The target is a DUF427 domain-containing protein from Tepidicaulis, and the site considered here poses a mixed chemical problem. Part of it is greasy: Leu34, Leu39, Pro40 and Val42 form a nonpolar patch, and Trp87, Tyr106 and Pro107 offer more surface of that kind. Charges of both signs are set among these residues, with Glu36 on one side and Arg60, Lys67 and Lys109 on the other. A binder therefore has to cover nonpolar surface while giving each charge a suitable partner. Nothing here was tested at the bench: the structures and the effects on binding are all model predictions.

Target sequence: MATPAPISFTPYKGKVTVRHGGEVLAASTNALVLHETGLPDVFYIPRADVAMDLFTRSDRVTHCPKKGDAAHWHAAAGDTQIENAAWSYETPIAQAEPIREYFAFYPNKTEIEAE

The starting binder was a small protein of three helices, and it served as the first current lead. Each design below was compared with the current lead of its moment.

Starting binder sequence: QLFFSKDPEFNRLARELYRTVKRAARRARGSDRREARRLLRALEEAIAKRQMEVLARLYVAIRRIASR

This is the structural model for those sequences.
């Protein structure tokens, strides 16, 4: 059986800001970048840098063979709700331990800027 | 190809990305064509395995290559 592509995490040395419209959902100078061969990088933002009061837990759970089960979160933006705007690994498997409880954001539903 | 996930959001995103990357692969040349074809293969695998996170990650790369 072929070995899965490895994953790794490195600190991002700049600022990552996640928005929807004018609402700031997260802003961090402590993001981690997920590197996975053959796939685009992902920013993972520490829970402390997320505007958590805008988020509610979703019933959606997805599975990544390399990271485990991802919880999902809805975001409030003004009078609307962005369904399943973010995911997090609350109980990651060992190789994804660095991003335990970090938030990543769906780029088709949010505006992610890295400086 | 028909996308048969119980999640309508998955199906909509998968379909949009598939159309976009296939068009990009037909239009692109050189290294951009090779990259578009690589992204197409990654997308097909993600669809077969119903990996929503992977679709979201591919969204960025596919939109970028399509804008060239």

The first design carried two substitutions, R38Q on helix 2 and R57Y on helix 3. Once both were made, the interaction with the target was predicted to be severely undermined, so the starting binder remained the current lead. Binder Arg38 had hydrogen-bonded to the backbone of target Gly38. Binder Arg57 had done more, with a salt bridge to Glu36, a hydrogen bond to the backbone of Pro40, and packing against Leu39 and Val42, although it also sat near the like-charged Lys67. The model could place neither new side chain with confidence. Tyrosine has no positive charge to offer Glu36, which may have contributed, but the pair cannot be separated.

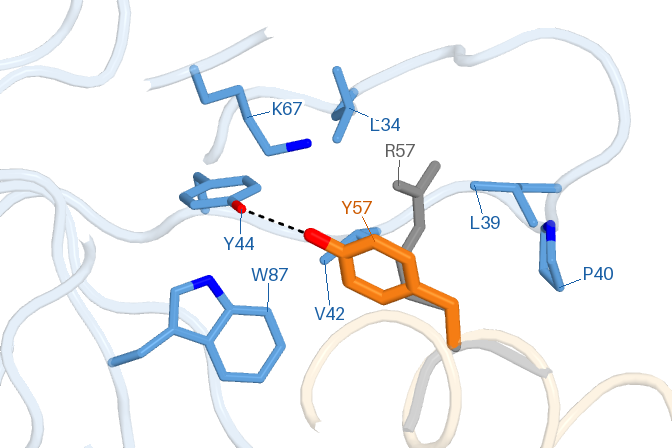
Close-up of R57Y, with the old side chain in gray, the new one in orange and target residues in blue, among them Leu39, Val42 and Trp87. The close-ups each come from a single predicted structure, whose polar contacts are dashed; the discussion ignores those that don't recur across predictions.

The next design combined E53K and Y59R, both on helix 3. It would seem that this pair left predicted affinity for the target far lower, and the current lead stood. Binder Glu53 had formed a salt bridge with target Lys67, hydrogen-bonded to Tyr44 and Tyr89, and packed on Trp87. Lys53 kept the Trp87 packing and gained Tyr106 and a hydrogen bond to Thr62, but lost the other partners. Arg59 kept Asn108 but not Pro107, both of which Tyr59 had covered. A likely factor is that Lys53 brought a positive charge where Lys67 had enjoyed a negative one.

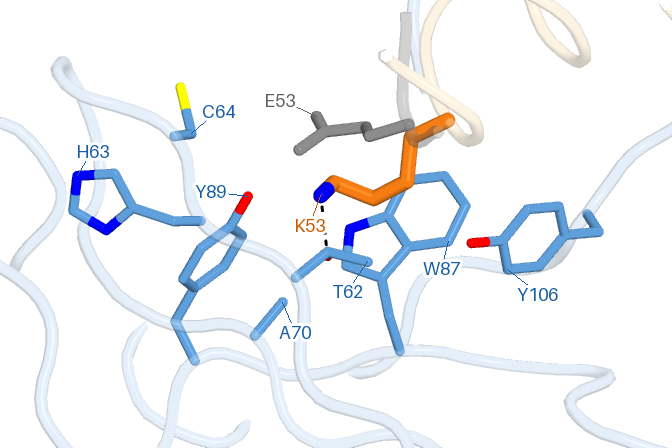
Close-up of E53K, with target residues including Thr62, Trp87, Tyr89 and Tyr106.

R57Q was then made alone. As a result of it, predicted affinity decreased, though less drastically than in the designs before, and Arg57 was retained. Gln57 still packed on target Val42, but the links to Glu36, Leu39 and the Pro40 backbone were gone, and neighboring Glu53 lost its hydrogen bond to Tyr44. The missing polar contacts with Glu36 and Pro40 probably account for much of the loss.

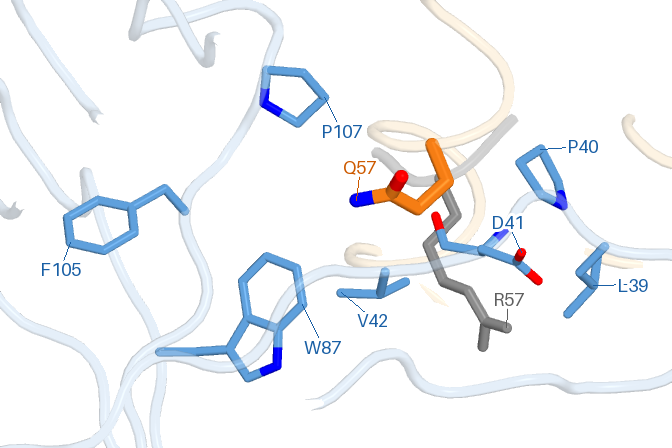
Close-up of R57Q, with target residues including Leu39, Pro40 and Val42.

Another design paired E9Y on helix 1 with Y59H on helix 3. For the binder in complex with the target, this double variant was modelled as a strongly affinity-reducing change, and it was not carried forward. Binder Glu9 had formed salt bridges with target Arg60 and Lys109, while Tyr59 had packed on Pro107 and Asn108. Neither replacement settled into a position the model trusted. Tyrosine cannot supply the negative charge that Arg60 and Lys109 had been paired with, a plausible part of the problem, but the share of each substitution is unknown.

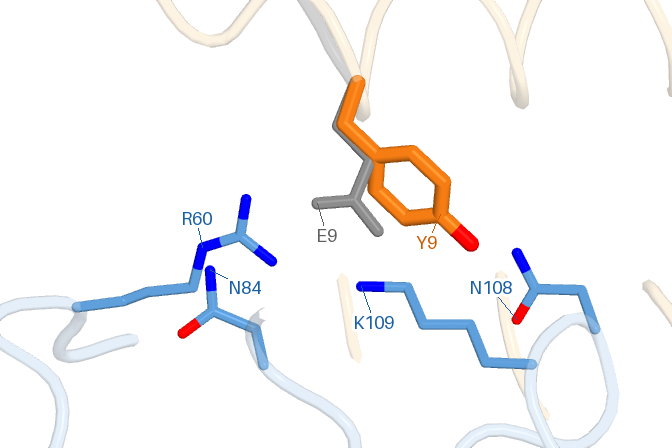
Close-up of E9Y, laid onto the earlier design's pose, with target residues Arg60, Asn84, Asn108 and Lys109.

Y59R, seen earlier in a pair, was next made by itself. Once it was in place, the interaction with the target was predicted to be badly undermined, and Tyr59 stayed. The model gave Arg59 no dependable position, so the packing of the tyrosine on target Pro107 and Asn108 could not be counted on. A charged side chain is probably a poorer cover for a proline than a large aromatic ring. This result also shows that Y59R alone was enough for a large predicted loss, leaving the contribution of E53K in the earlier pair unresolved.

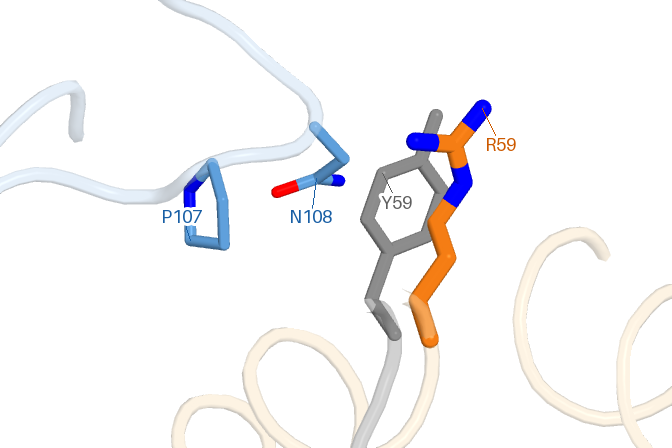
Close-up of Y59R, with target residues Pro107 and Asn108.

The following design held R57P alone. It would seem that this substitution left predicted affinity much lower, and the current lead was unchanged. Pro57 packed on target Pro40 and Val42 but had nothing with which to answer Glu36. The disturbance reached Glu53, which lost its salt bridge with Lys67 and its hydrogen bond to Tyr44 while gaining one to Thr62. Proline is also poorly suited to the middle of a helix, and that may have added to the damage.

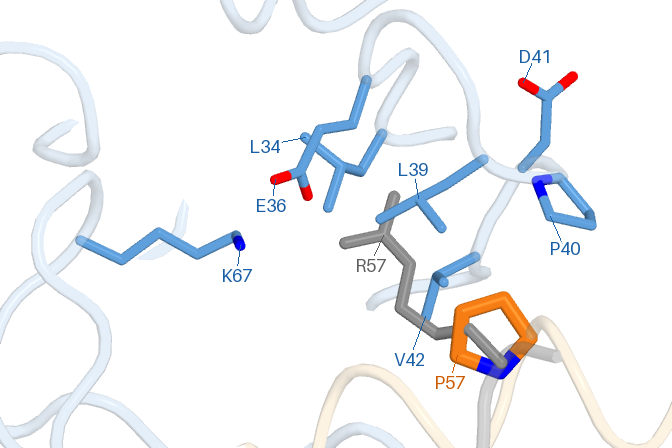
Close-up of R57P, with target residues including Glu36, Leu39, Pro40, Val42 and Lys67.

D7Y changed a loop residue near the start of the binder. As a result of it, affinity was predicted to decrease, plainly but not drastically, and Asp7 was kept. Asp7 had formed a salt bridge with target Arg60, whereas Tyr7 made no lasting contact with the target. Leu13 of the binder did come to pack on Asn108, but this did not make up the difference. Loss of the negative charge facing Arg60 is the simplest explanation.

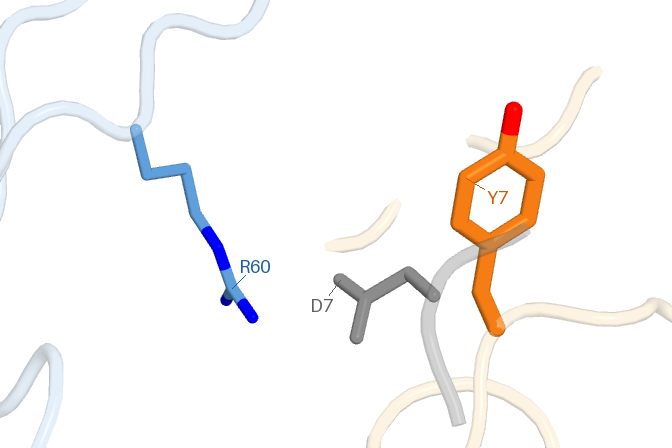
Close-up of D7Y, with target residue Arg60.

The next pair was E9Q on helix 1 and R38N on helix 2. For the binder in complex with the target, it was predicted to be a strongly affinity-reducing change, and neither substitution was kept. Gln9 still reached target Arg60 and Lys109, through hydrogen bonds and packing, but without the charge of the glutamate. Asn38 lost the hydrogen bond to the Gly38 backbone, perhaps because its side chain is shorter than arginine's. Binder Leu58 also stopped packing on Leu39. Which change mattered more cannot be told.

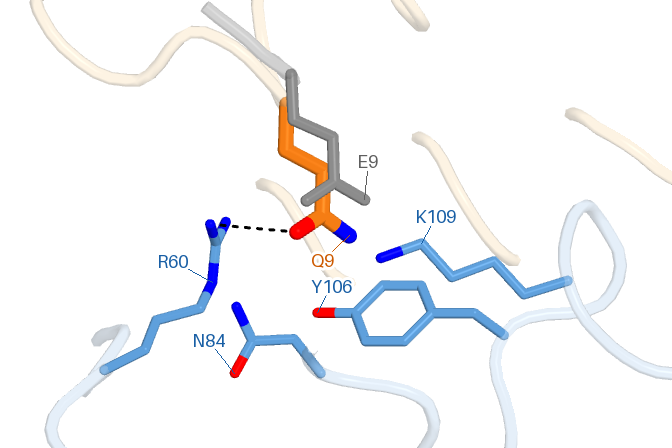
Close-up of E9Q, with target residues Arg60, Asn84, Tyr106 and Lys109.

A42I fell on helix 2, where binder Ala42 came only slightly into contact with target Leu39. Once this substitution was made, the interaction with the target was predicted to be strengthened, and the A42I binder became the current lead. Ile42 packed properly on Leu39, while Leu58 gave up its own packing there. A larger nonpolar side chain against a leucine is a reasonable source of the gain.

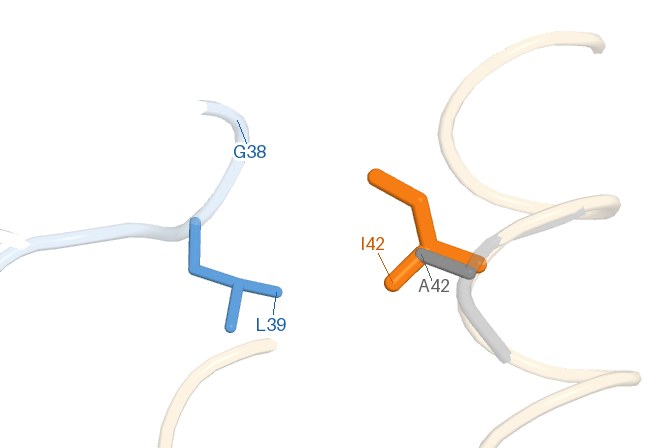
Close-up of A42I, with target residues Gly38 and Leu39.

On this new background came F10E on helix 1 together with R57D on helix 3. It would seem that the pair left predicted affinity far lower, so the A42I binder remained the lead. Phe10 had made only slight contact with target Arg60, while Arg57 still held Glu36 and the Pro40 backbone. Neither new side chain was placed with confidence. Asp57 would have set a negative charge near Glu36, a likely handicap, although F10E may have contributed too.

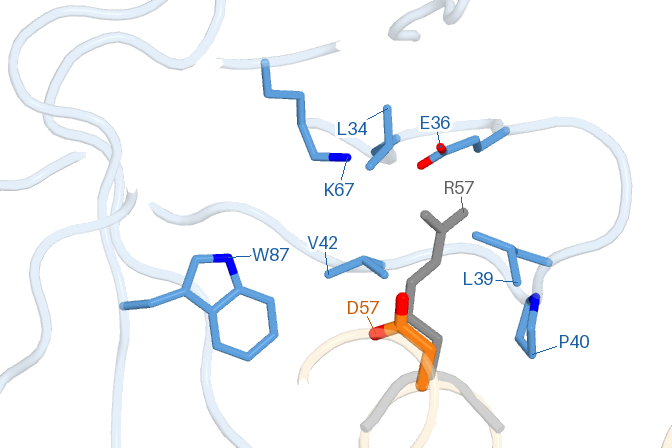
Close-up of R57D, with target residues including Glu36, Leu39, Pro40, Val42 and Lys67.

The next design joined I42S to E53W. As a result of the two, predicted affinity decreased sharply, and both Ile42 and Glu53 were retained. The model was unsure of either replacement's position. Serine is small and polar, so it would be expected to cover target Leu39 less well, and tryptophan has no charge to pair with Lys67. The design does not show how the loss was divided.

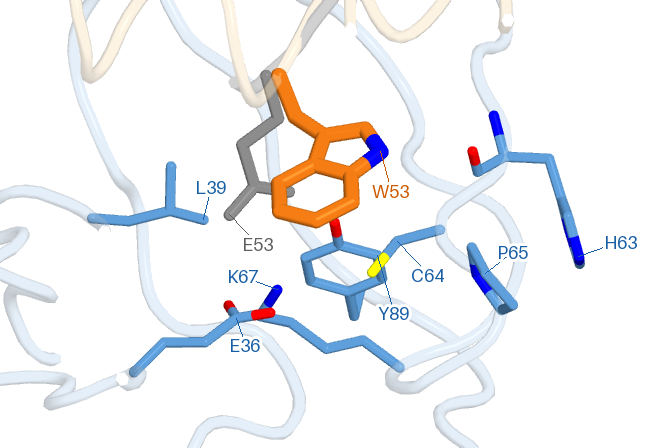
Close-up of E53W, with target residues including Glu36, Leu39, Cys64, Lys67 and Tyr89.

R57Q then appeared with M52A, also on helix 3. For the binder in complex with the target, this double variant was modelled as an affinity-enhancing change, and both substitutions joined A42I in the current lead. Met52 had packed on target Arg60, Thr62 and Tyr106; Ala52 kept only Thr62. Gln57 this time hydrogen-bonded to Glu36 and to the Pro40 backbone and packed on Leu39 and Val42. Recovery of those polar contacts may explain why glutamine fared better here than it had alone in the starting binder. Whether M52A or Ile42 made this possible was not isolated.

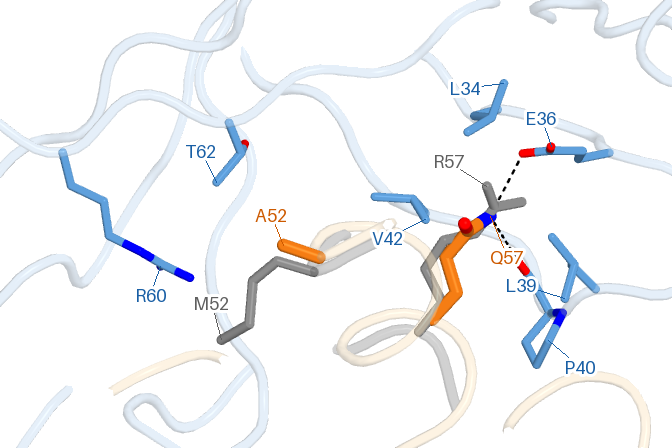
Close-up of R57Q and M52A, with target residues including Glu36, Leu39, Pro40, Val42 and Thr62.

E53W and V54L, neighbors on helix 3, formed the next pair. Once they were made, the interaction with the target was predicted to be severely undermined, and the lead did not change. Trp53 abandoned the partners of Glu53 and packed on target Cys64 and Pro65 instead. Leu54 held on to Leu39 just as Val54 had, Gln57 lost its packing there, and Ala61 gained Pro40. Loss of the negative charge opposite Lys67 is a plausible cause, though V54L was not tested separately.

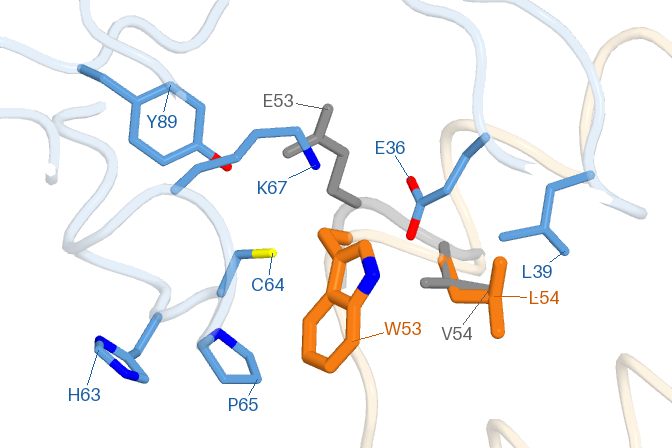
Close-up of E53W and V54L, with target residues including Leu39, Cys64, Pro65, Lys67 and Tyr89.

F4A, in the loop before helix 1, was combined with K22R, on helix 1. It would seem that the pair left predicted affinity for the target higher, and both were carried forward alongside A42I, M52A and R57Q. Neither position had a steady contact with the target before or after the change. The contacts therefore do not explain the gain, and neither substitution can be credited alone.

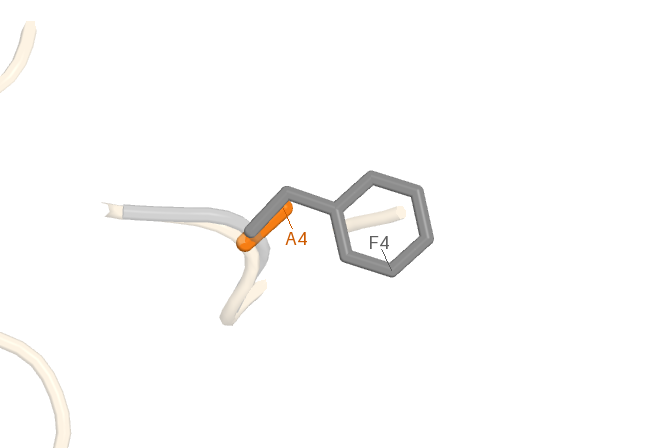
Close-up of F4A, where no target residue is close enough to be drawn.

Y59E returned to helix 3 as a single substitution. As a result of it, affinity was predicted to decrease sharply, and Tyr59 stayed in the lead. Glu59 still packed on target Pro107 and Asn108, and even added a hydrogen bond to the Asn108 backbone. The contact list alone would not have foretold the loss. It may reflect the exchange of a broad aromatic ring for a smaller, charged side chain against Pro107.

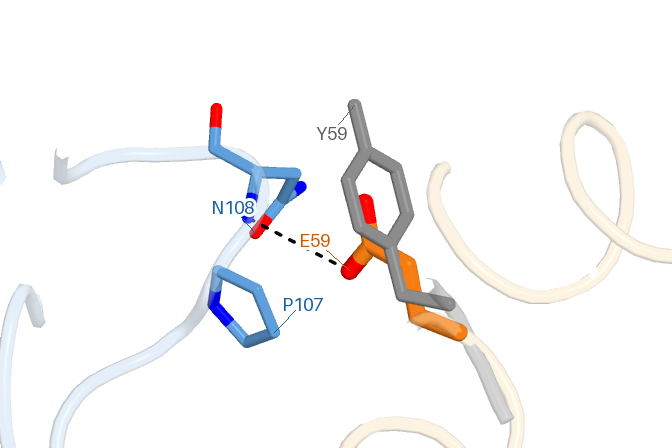
Close-up of Y59E, with target residues Pro107 and Asn108.

A56I, on the same helix, was also made alone. For the binder in complex with the target, it was predicted to be a strongly affinity-reducing change, so Ala56 was kept. Ala56 had packed on target Trp87 and Tyr106; Ile56 kept both and added Pro107. More contact did not mean a better prediction. The bulkier side chain may have been crowded, although the contacts do not show this directly.

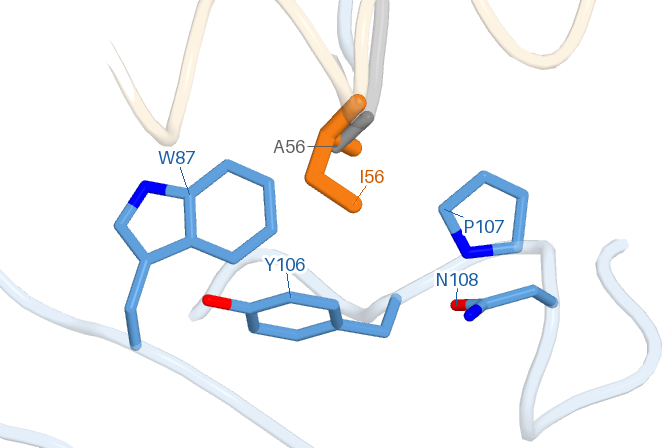
Close-up of A56I, with target residues Trp87, Tyr106, Pro107 and Asn108.

A further design paired E53H with L58Y. Once both were made, the interaction with the target was predicted to be badly undermined, and the current lead stood. His53 packed on target Cys64 and lost every partner of Glu53. Tyr58 kept Leu39, added Pro40 and hydrogen-bonded to the Gly38 backbone, while Arg38 lost its own hydrogen bond there. The missing glutamate charge near Lys67 probably hurt, but the effect of L58Y remains unseparated.

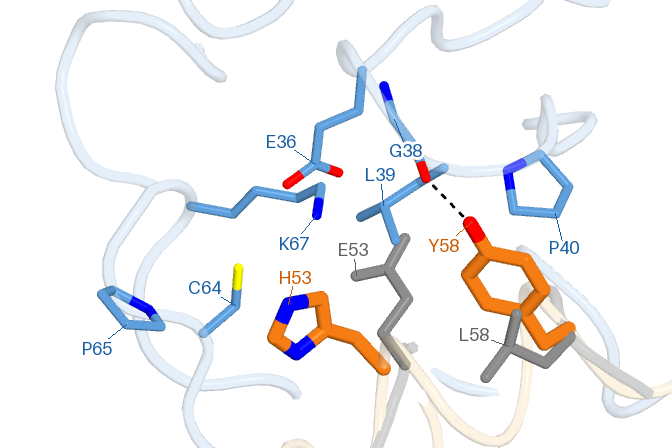
Close-up of E53H and L58Y, with target residues including Gly38, Leu39, Pro40, Cys64 and Lys67.

The series ended there, and the overall best was the binder carrying F4A, K22R, A42I, M52A and R57Q, with a large predicted improvement over the start.

Final binder sequence: QLFASKDPEFNRLARELYRTVRRAARRARGSDRREARRLLRILEEAIAKRQAEVLAQLYVAIRRIASR

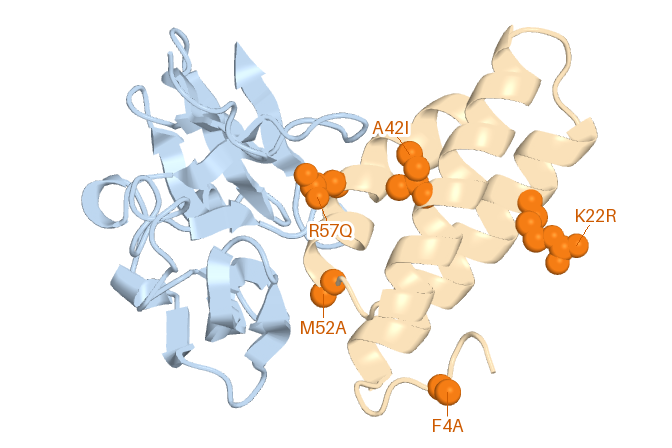
The whole final complex, with the target in pale blue, the binder in pale orange, and the side chains that differ from the start as orange spheres.

Taken together, the predictions favored a binder that matched charges at the edges and covered the nonpolar surface with side chains of the right size. Binder position 53 appeared to want glutamate, which served target Lys67, Tyr44, Tyr89 and Trp87 together; lysine, tryptophan and histidine all accompanied large losses, though always beside another substitution. Position 7 favored aspartate for Arg60. Position 9 favored glutamate, which in the final model paired with Lys109 and also met Arg60 and Asn84, but its replacements were tested only in pairs.

Position 59 called for tyrosine over Pro107 and Asn108: arginine and glutamate each failed alone, and histidine failed in company. Position 56 favored small alanine beside Trp87 and Tyr106, since isoleucine was predicted to be much worse. Position 42 favored isoleucine against Leu39. Val54 and Leu58 also covered that leucine, but their replacements were never judged alone.

Position 57 needed a side chain able to reach both Glu36 and the Pro40 backbone. Arginine did so from the start, and glutamine did so only in the later background; proline was a poor choice, and tyrosine and aspartate came with large losses in pairs. Arginine at position 38 seemed worth keeping for the Gly38 backbone, with the same reservation about paired tests. Alanine at position 52 was accepted alongside Gln57, and the benefit of F4A with K22R remains unexplained. The broader caution is to avoid removing a charge that already has a partner, and to avoid judging a substitution by added contacts alone.